# Fitting a nanobody to a DNA repair methyltransferase

How do you cover a surface where glutamates and asparagines sit right beside greasy side chains? A binder has to bury the nonpolar parts without stranding polar groups that were comfortable in water. That was the problem on this methylated-DNA--protein-cysteine methyltransferase from Candidatus Dojkabacteria. All structures and outcomes here came from computer prediction, with nothing measured at the bench.

Target sequence: MSTASDAVFRSLRLVPKGRVVTYGQLASASGIKSARAVGRILHNNPNIETNPCHRVVFADGSLSESFAFGGFEAQYELLRSEGVFFSKNKVDLKISGYHFREVDGSPLS

Starting nanobody: DVQLVESGGGLVQPGGSLRLSCAASESIADILALAWYRQGPGEQRELVAVILPNGFQSYADSVKGRFTISRDNAKNMVYLLMSNLRPEDTAVYYCNRGRERPWGQGTQVTVSS

This is the structural model for those sequences.
């Protein structure tokens, strides 16, 4: 794995069951400039158990048709079973969104 | 660490059926995604089917309607029932809990007249 991949997966492991982050949030938390680069890294995720890539969604809360472990329907079922709240097939980020913390424990914007 | 061992491959005629088995060394009840992958000659390994703990199943377009994944948590088994087999289904089939390395040995399926 690349250094960028390691950073992305480290940040991803912080996202708890029942919460989600966006590709942009994950990119920012990982020091990666591009949400597209994060998407490529997640597509090559070796282990969903260790690295919960299903908890990463688009900025509007929509899910990925190309989700590596079974596409949209698999991602939806994984998130629903974890208690993630949906409105019209999109994750409600106000209810189910997660905010990474700064080194001092404050939320990342 | 869960060890996953594939079996049940073989030579089968087009239109035939075959059932692959995947034996786990430990409980699979809480594994989020159990899947079958395959790699044909000169091809990249591709996802074939996935099953979630709640029984949800998803399939690659190339096998929809012909293949069925199932799990038996009591026996720690995952199965792939393959029906109406075609020559393009020829591949080594792998069972995995993601894409975790190392991969098992796999089980060879050859569809040939």
């Amino acid at each position: 794995m690349s250094t960028a991949s390691d950073a992305v997966f480290r940040s991803l492991r912080l996202v708890p069951k029942g919460r989600v982050v966006t590709y942009g949030q994950l990119a920012s938390a990982s020091g990666i400039k591009s949400a597209r680069a994060v998407g490529r890294i997640l597509h090559n995720n070796p282990n969903i158990e260790t690295n919960p890539c299903h908890r990463v969604v688009f900025a509007d809360g929509s899910l990925s048709e190309s989700f590596a472990f079974g596409g949209f329907e698999a991602q939806y079922e994984l998130l629903r079973s974890e208690g993630v709240f949906f409105s019209k097939n999109k994750v409600d980020l106000k209810i189910s969104g997660y905010h990474f913390r700064e080194v001092d424990g404050s939320p990342l914007s | 660490d869960v060890q996953l061992v594939e079996s049940g491959g073989g030579l089968v005629q087009p239109g035939g059926s075959l059932r692959l088995s995947c034996a786990a060394s430990e409980s699979i009840a809480d594994i989020l995604a159990l899947a079958w992958y395959r790699q044909g000659p000169g091809e990249q390994r591709e996802l074939v089917a996935v099953i979630l703990p709640n029984g949800f199943q998803s399939y690659a377009d190339s096998v929809k309607g012909r293949f069925t994944i199932s799990r038996d948590n009591a026996k720690n088994m995952v199965y792939l029932l393959m029906s109406n087999l075609r020559p393009e289904d020829t591949a080594v089939y792998y069972c995995n809990r993601g894409r975790e390395r190392p991969w098992g040995q796999g089980t060879q399926v050859t569809v040939s007249s």

Numbering is sequential along each chain, with no antibody scheme. Each mutant was built on and compared with the template, meaning the best design up to that point.

## CDR3 and the target's loops

The first mutant had glycine in place of the nanobody's Asp30 and asparagine in place of Arg99. The starting design had no reliable placement on the target, so neither residue had known partners. The pair weakened predicted affinity. The mutant could not be placed either, leaving no contacts to explain the drop.

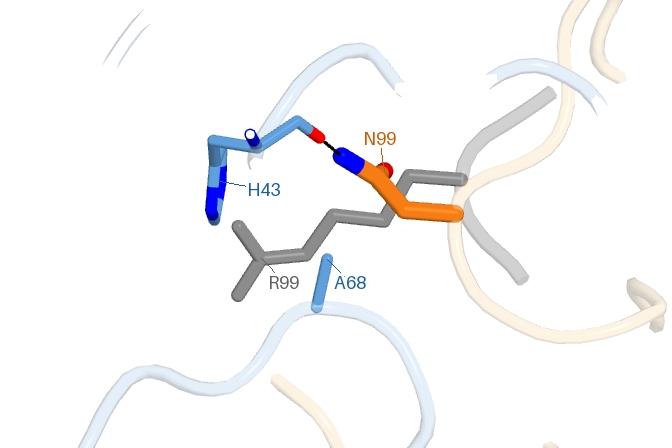
Asparagine in place of Arg99 near target His43 and Ala68, with the old binder overlaid on the new pose (old side chain gray, new orange, target residues blue). Each close-up shows one of several predicted models, with close polar atoms joined by dashes; the description keeps to bonds found in a majority of the models.

Next came glutamine in place of both Arg99 and Glu100, again with no established contacts to lose. With these applied, binding was expected to strengthen, and the mutant became the template. Gln99 hydrogen-bonded to the backbone of the target's His43, while Gln100 brushed its Pro46. Neutral amides may suit this loop better than charges, though the two mutations were not separated.

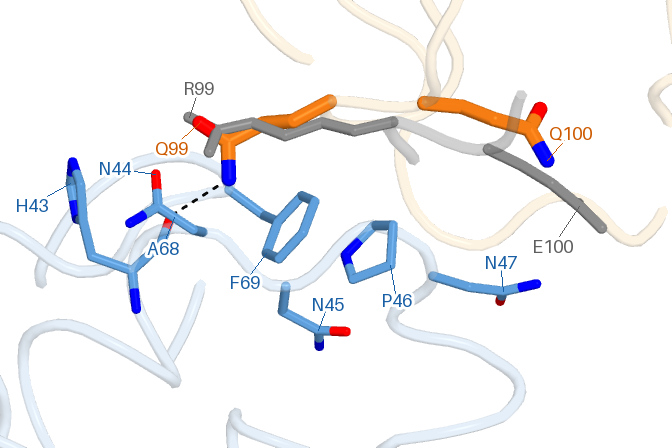
Glutamines in place of Arg99 and Glu100, with target residues His43 to Asn47, Ala68 and Phe69.

## Around the target's Ile48, Glu49 and Gly70

Threonine in place of Leu32 was paired with aspartate in place of Ser58. The leucine had rested against the target's Ile48 and Glu49, its backbone hydrogen-bonded to the latter, and the serine had grazed Gly70 and Glu73. Predicted binding strength came out lower than the template's. No dependable pose remained. Threonine offers less nonpolar surface, and aspartate may have been repelled by Glu73.

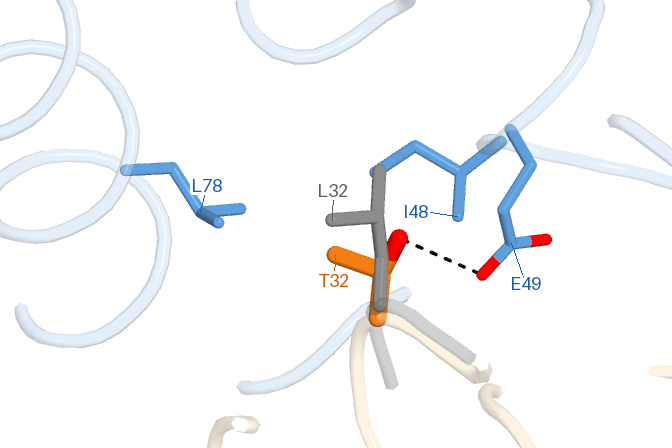
Threonine in place of Leu32, beside target Ile48, Glu49 and Leu78.

Another mutant carried arginine in place of Leu32 and histidine in place of Arg97. Besides the leucine's contacts, this involved the salt bridge from Arg97 to the target's Glu49. The mutations sharply weakened predicted affinity, and the placement became uncertain. Histidine is shorter and mostly neutral, while the new arginine probably fitted poorly beside the target's nonpolar Ile48.

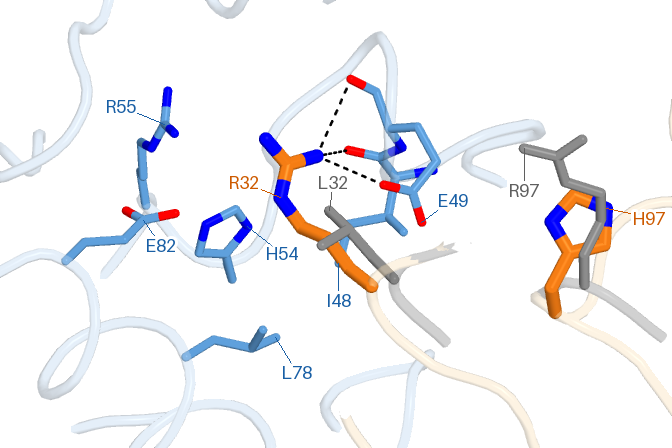
Arginine in place of Leu32 and histidine in place of Arg97, with target residues including Ile48, Glu49 and Leu78.

Valine in place of Ile31 came with threonine in place of Ser58. Both old contacts were light, Ile31 with the target's Glu49 and Ser58 with its Gly70 and Glu73. The modelled interaction strengthened, making this the template. Val31 still only skimmed Glu49, but Thr58 settled against Gly70, and the binder's Gln99 now leaned on the target's Phe69. Threonine's extra methyl plausibly filled space over the glycine, although valine may have contributed.

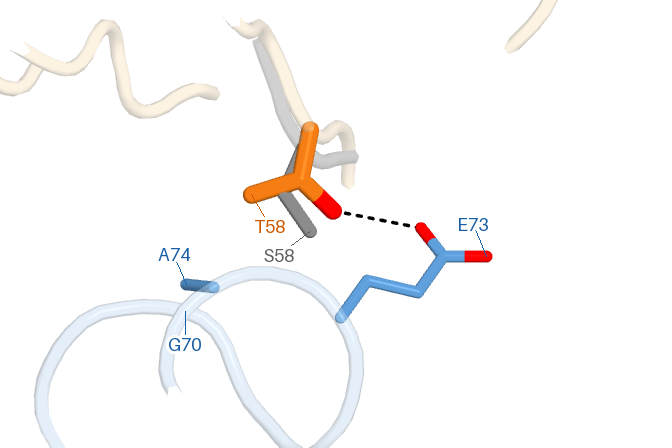
Threonine in place of Ser58, near target Gly70, Glu73 and Ala74.

Then isoleucine went in place of Leu32 and asparagine in place of Gly98. The leucine by now also reached the target's Leu78, and the glycine lay at the edge of its Phe69. Computed binding strength fell far below the template's, with no trustworthy pose. Isoleucine is as greasy as leucine but branches nearer the backbone, so its shape may have mattered. Alternatively, position 98 lacked room for a side chain.

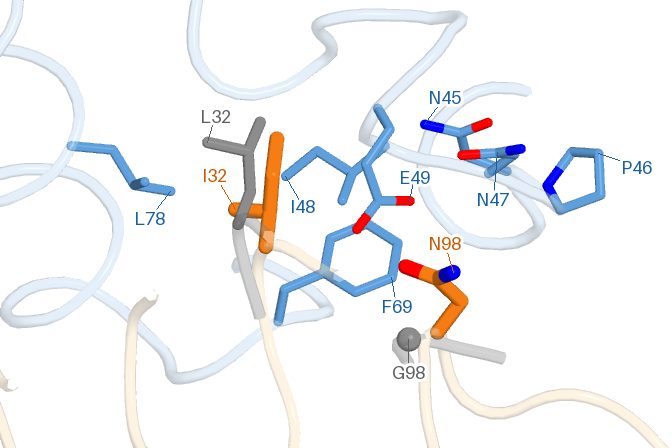
Isoleucine in place of Leu32 and asparagine in place of Gly98, with target residues including Ile48, Glu49, Phe69 and Leu78.

Serine in place of Thr58 was combined with glycine in place of Arg97, affecting the contact with the target's Gly70 and the salt bridge to its Glu49. Predicted affinity weakened greatly, and the binder had no clear seat. An earlier template had docked with Ser58, so losing the arginine was the likelier cause.

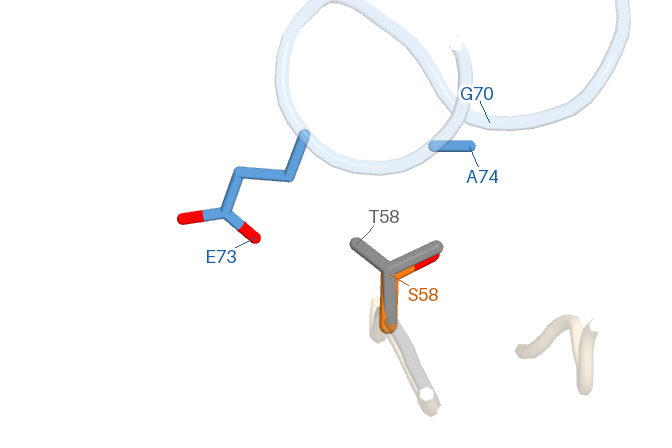
Serine in place of Thr58 near target Gly70, Glu73 and Ala74, overlaid on the earlier design's pose.

## The target's helix at Glu77 and Leu78

Glycine in place of Arg97, the partner of the target's Glu49, appeared again, now with phenylalanine in place of Leu52, which had lain against the target's Glu77 and Leu78. With both applied, binding was expected to weaken severely. The pose was again unreliable. The missing salt bridge could account for that, so this said little about the phenylalanine.

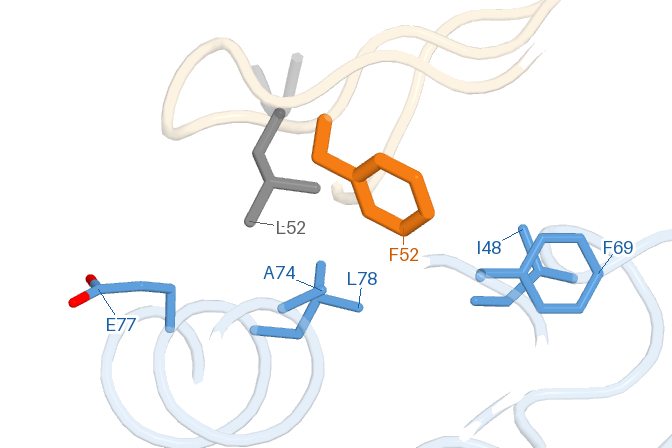
Phenylalanine in place of Leu52, among target Ile48, Phe69, Ala74, Glu77 and Leu78.

A further mutant had phenylalanine in place of Leu32 and valine in place of Leu52, the two leucines that shared the target's Leu78. Its predicted binding strength was far lower than the template's, and it found no convincing position. Both replacements were hydrophobic, which suggested that size and shape counted too: the ring may have crowded the site, or valine fallen short.

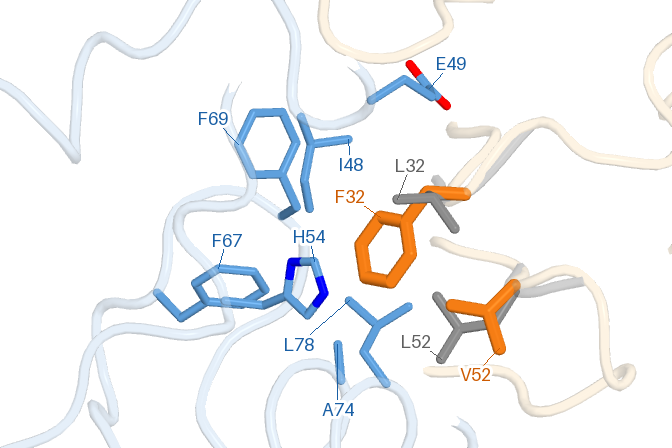
Phenylalanine in place of Leu32 and valine in place of Leu52, overlaid on the earlier pose near target Ile48, Phe69 and Leu78.

## Between the target's Glu49 and Phe69

Threonine in place of Val31 accompanied alanine in place of Gly98. The old residues had only grazed the target's Glu49 and Phe69, respectively. These small mutations weakened predicted affinity a great deal and left the docking unresolved. Such faint contacts hardly explained it, but glycine can adopt backbone angles that CDR3 may have needed.

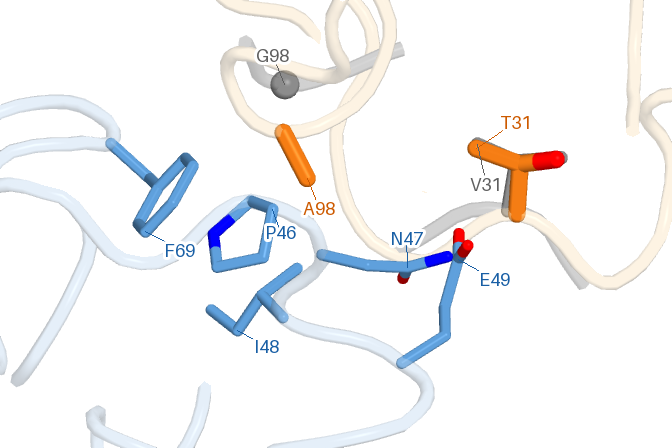
Alanine in place of Gly98 and threonine in place of Val31, with target Pro46 to Glu49 and Phe69.

Next were glycine in place of Val50 and tyrosine in place of Gln100. The valine had skimmed the target's Phe69 and Gly70, and the glutamine its Pro46, Asn47 and Glu49. With these applied, the modelled interaction weakened drastically, and no pose could be trusted. Glycine may have left a cavity or loosened the binder's strand, or tyrosine may have been too bulky.

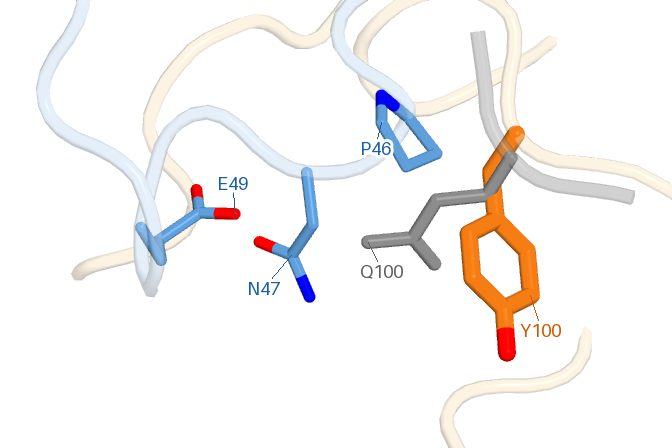
Tyrosine in place of Gln100 near target Pro46, Asn47 and Glu49, overlaid on the earlier pose.

Serine in place of Leu32 and tyrosine in place of Arg97 changed both the cover over the target's Ile48 and Leu78 and the partner of its Glu49. Computed binding strength ended far below the template's, without a settled placement. Serine buries little and tyrosine has no positive charge, so either could have been responsible.

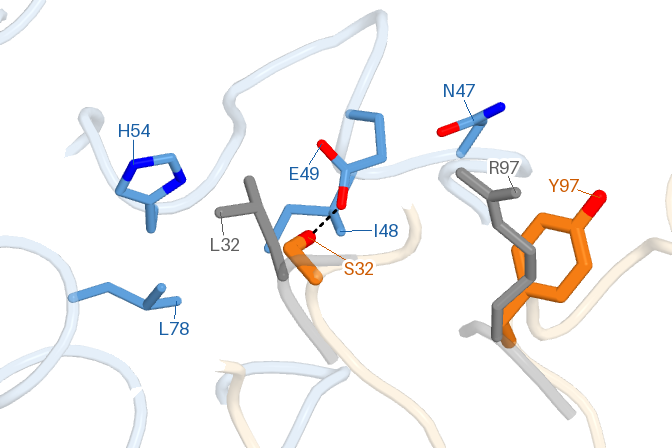
Serine in place of Leu32 and tyrosine in place of Arg97, with target residues including Ile48, Glu49 and Leu78.

Serine then went in place of both Val31 and Gly98, which lightly met the target's Glu49 and Phe69. Predicted affinity dropped steeply, and the pose became doubtful. This echoed the threonine and alanine pair, and again could not distinguish a need for glycine at 98 from a need for a nonpolar residue at 31.

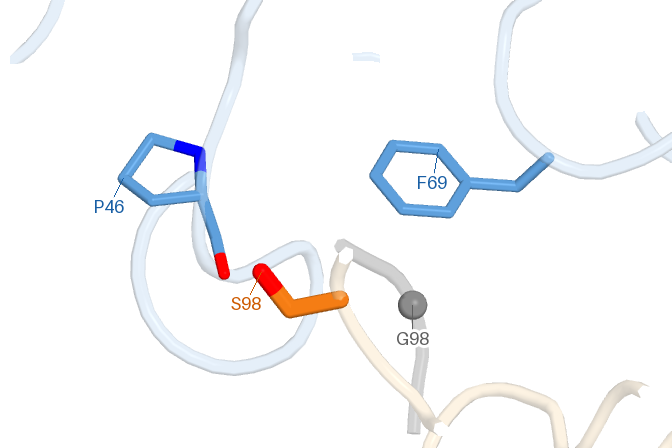
Serine in place of Gly98 near target Pro46 and Phe69, overlaid on the earlier pose.

Methionine in place of Phe56 came with serine in place of Gln99. The ring had lain along the target's Glu73 and Glu77, while the glutamine had hydrogen-bonded to the backbone of its His43 and Asn45 and rested on Phe69. Binding was expected to weaken greatly, and no firm pose emerged. Serine was probably too short to reach that backbone, and methionine lacked the ring's flat face.

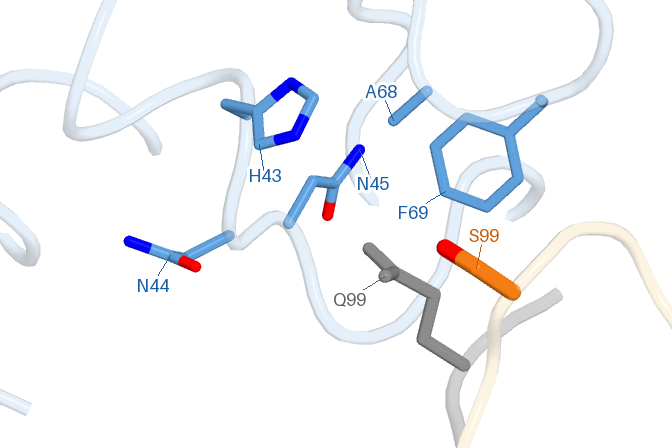
Serine in place of Gln99, with target His43, Asn44, Asn45, Ala68 and Phe69.

Glutamate in place of Thr58 and tyrosine in place of Gly98 altered the residues facing the target's Gly70 and Phe69. Predicted binding strength was far lower than the template's, and the orientation was uncertain. Like aspartate earlier, glutamate may have been unwelcome near the target's Glu73, while tyrosine added bulk where even small side chains were suspect.

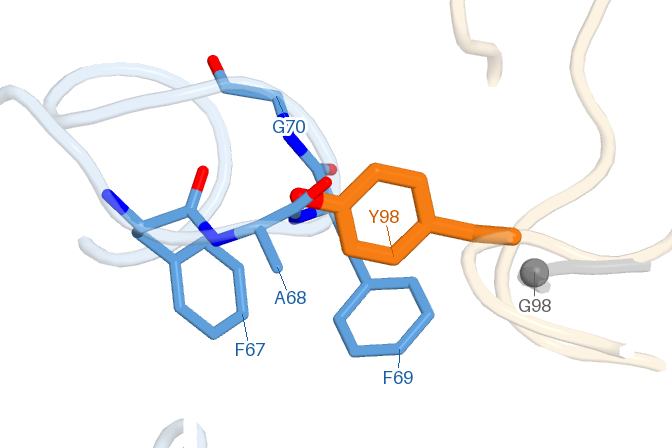
Tyrosine in place of Gly98 near target Phe67 to Gly70, overlaid on the earlier pose.

Isoleucine in place of Val31 was paired with leucine in place of Ala33. The valine had brushed the target's Glu49, and the alanine had sat against its Phe69. The mutations greatly improved predicted affinity, and this became the template. Ile31 stayed marginal, and Leu33 kept Phe69 as its partner. A larger nonpolar side chain probably covered that ring more fully, though leucine was never tested alone.

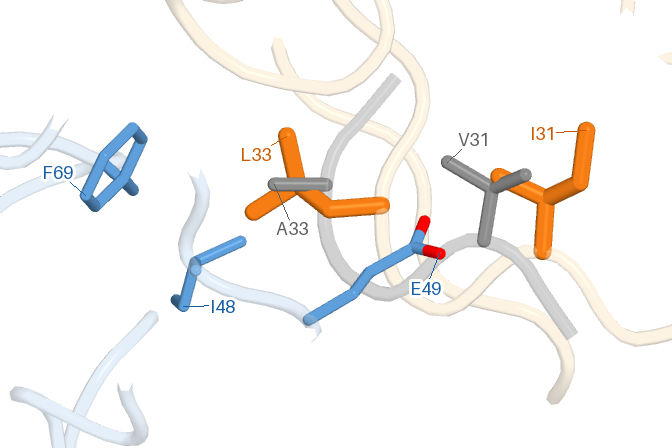
Leucine in place of Ala33 and isoleucine in place of Val31, with target Ile48, Glu49 and Phe69.

## CDR2 and its neighbours

Lysine in place of Phe56 came with tyrosine in place of Gln99. Phe56 still lay along the target's Glu73 and Glu77, and Gln99 held its backbone hydrogen bonds while pressing on the target's Asn45 and Phe69. With these applied, the modelled interaction weakened sharply and lost its defined pose. Lysine's charge might seem ideal beside glutamates, but any benefit apparently failed to offset losing the ring, the amide or both.

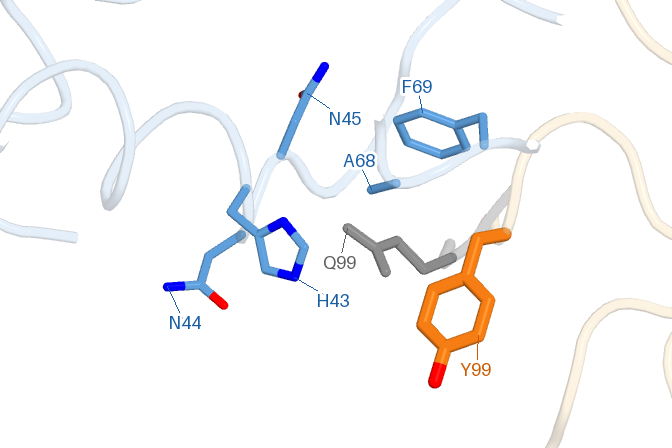
Tyrosine in place of Gln99, with target His43, Asn44, Asn45, Ala68 and Phe69.

Valine in place of Ile31, which grazed the target's Glu49, was tried with serine in place of Asn54, which hydrogen-bonded to its Glu77. Predicted binding strength was about level with the template's, so the template stayed. Val31 kept the faint contact and Ser54 kept the hydrogen bond, suggesting that either small donor could serve.

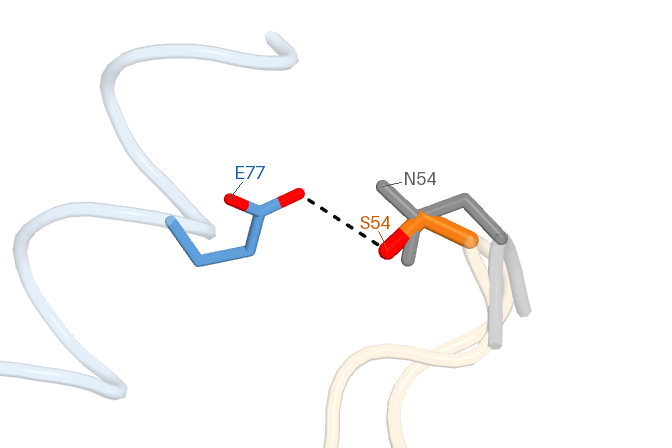
Serine in place of Asn54, beside target Glu77.

Valine in place of Ile31, at the fringe of the target's Glu49, was also combined with glutamate in place of Pro53, which had no consistent target contact. The pair improved predicted affinity and became the template. Val31 again just brushed Glu49, and Glu53 found no lasting partner, so the contacts did not explain the gain. Replacing proline may have let CDR2 relax, but that is a guess.

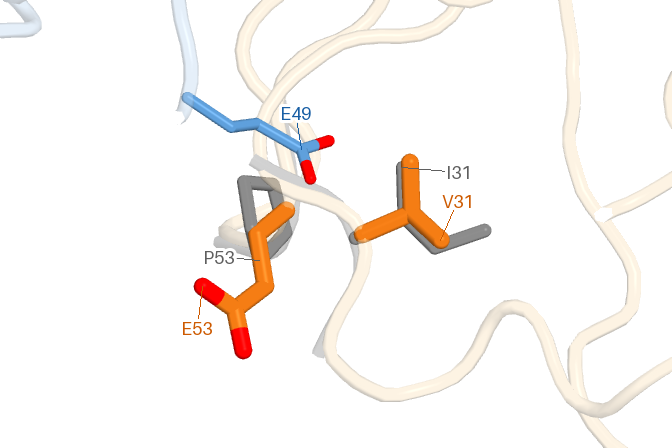
Valine in place of Ile31 and glutamate in place of Pro53, with target Glu49.

## The whole interface

That mutant was the best overall, with a confidently modelled interface and far stronger predicted binding than the start. It carried Val31, Leu33, Glu53, Thr58, Gln99 and Gln100.

Final nanobody: DVQLVESGGGLVQPGGSLRLSCAASESIADVLLLAWYRQGPGEQRELVAVILENGFQTYADSVKGRFTISRDNAKNMVYLLMSNLRPEDTAVYYCNRGQQRPWGQGTQVTVSS

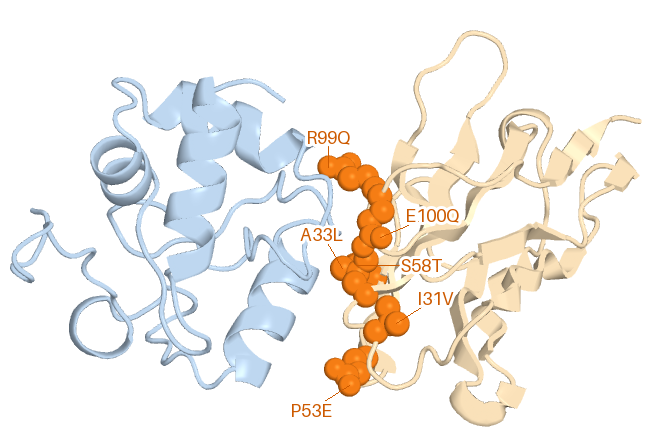
The final complex, target pale blue and binder pale orange, with side chains that differ from the start as orange spheres.

The predictions favored well-fitted aliphatic side chains over the target's nonpolar patch: Leu32 against Ile48 and Leu78, Leu52 against Glu77 and Leu78, and Leu33 with framework Leu47 against Phe69. Phe56 supplied a flat face along the target's Glu73 and Glu77.

Around these, they favored specific polar partners. Arg97 paired with the target's Glu49, and Gln99 reached the backbone of its His43 and Asn45, while Gln100 rested on Asn47. Thr58 covered the target's Gly70 and, in the final model, hydrogen-bonded to Glu73. Asparagine or serine at binder position 54 served the target's Glu77, and valine or isoleucine both worked at binder position 31.

The predictions argued against replacing the binder's Leu32, Arg97 or Gly98, putting an acid at 58, or trading Gln99 for something much shorter or bulkier. Since every mutation came with a partner, those warnings are inferences, strongest where a position fared badly in several different pairings.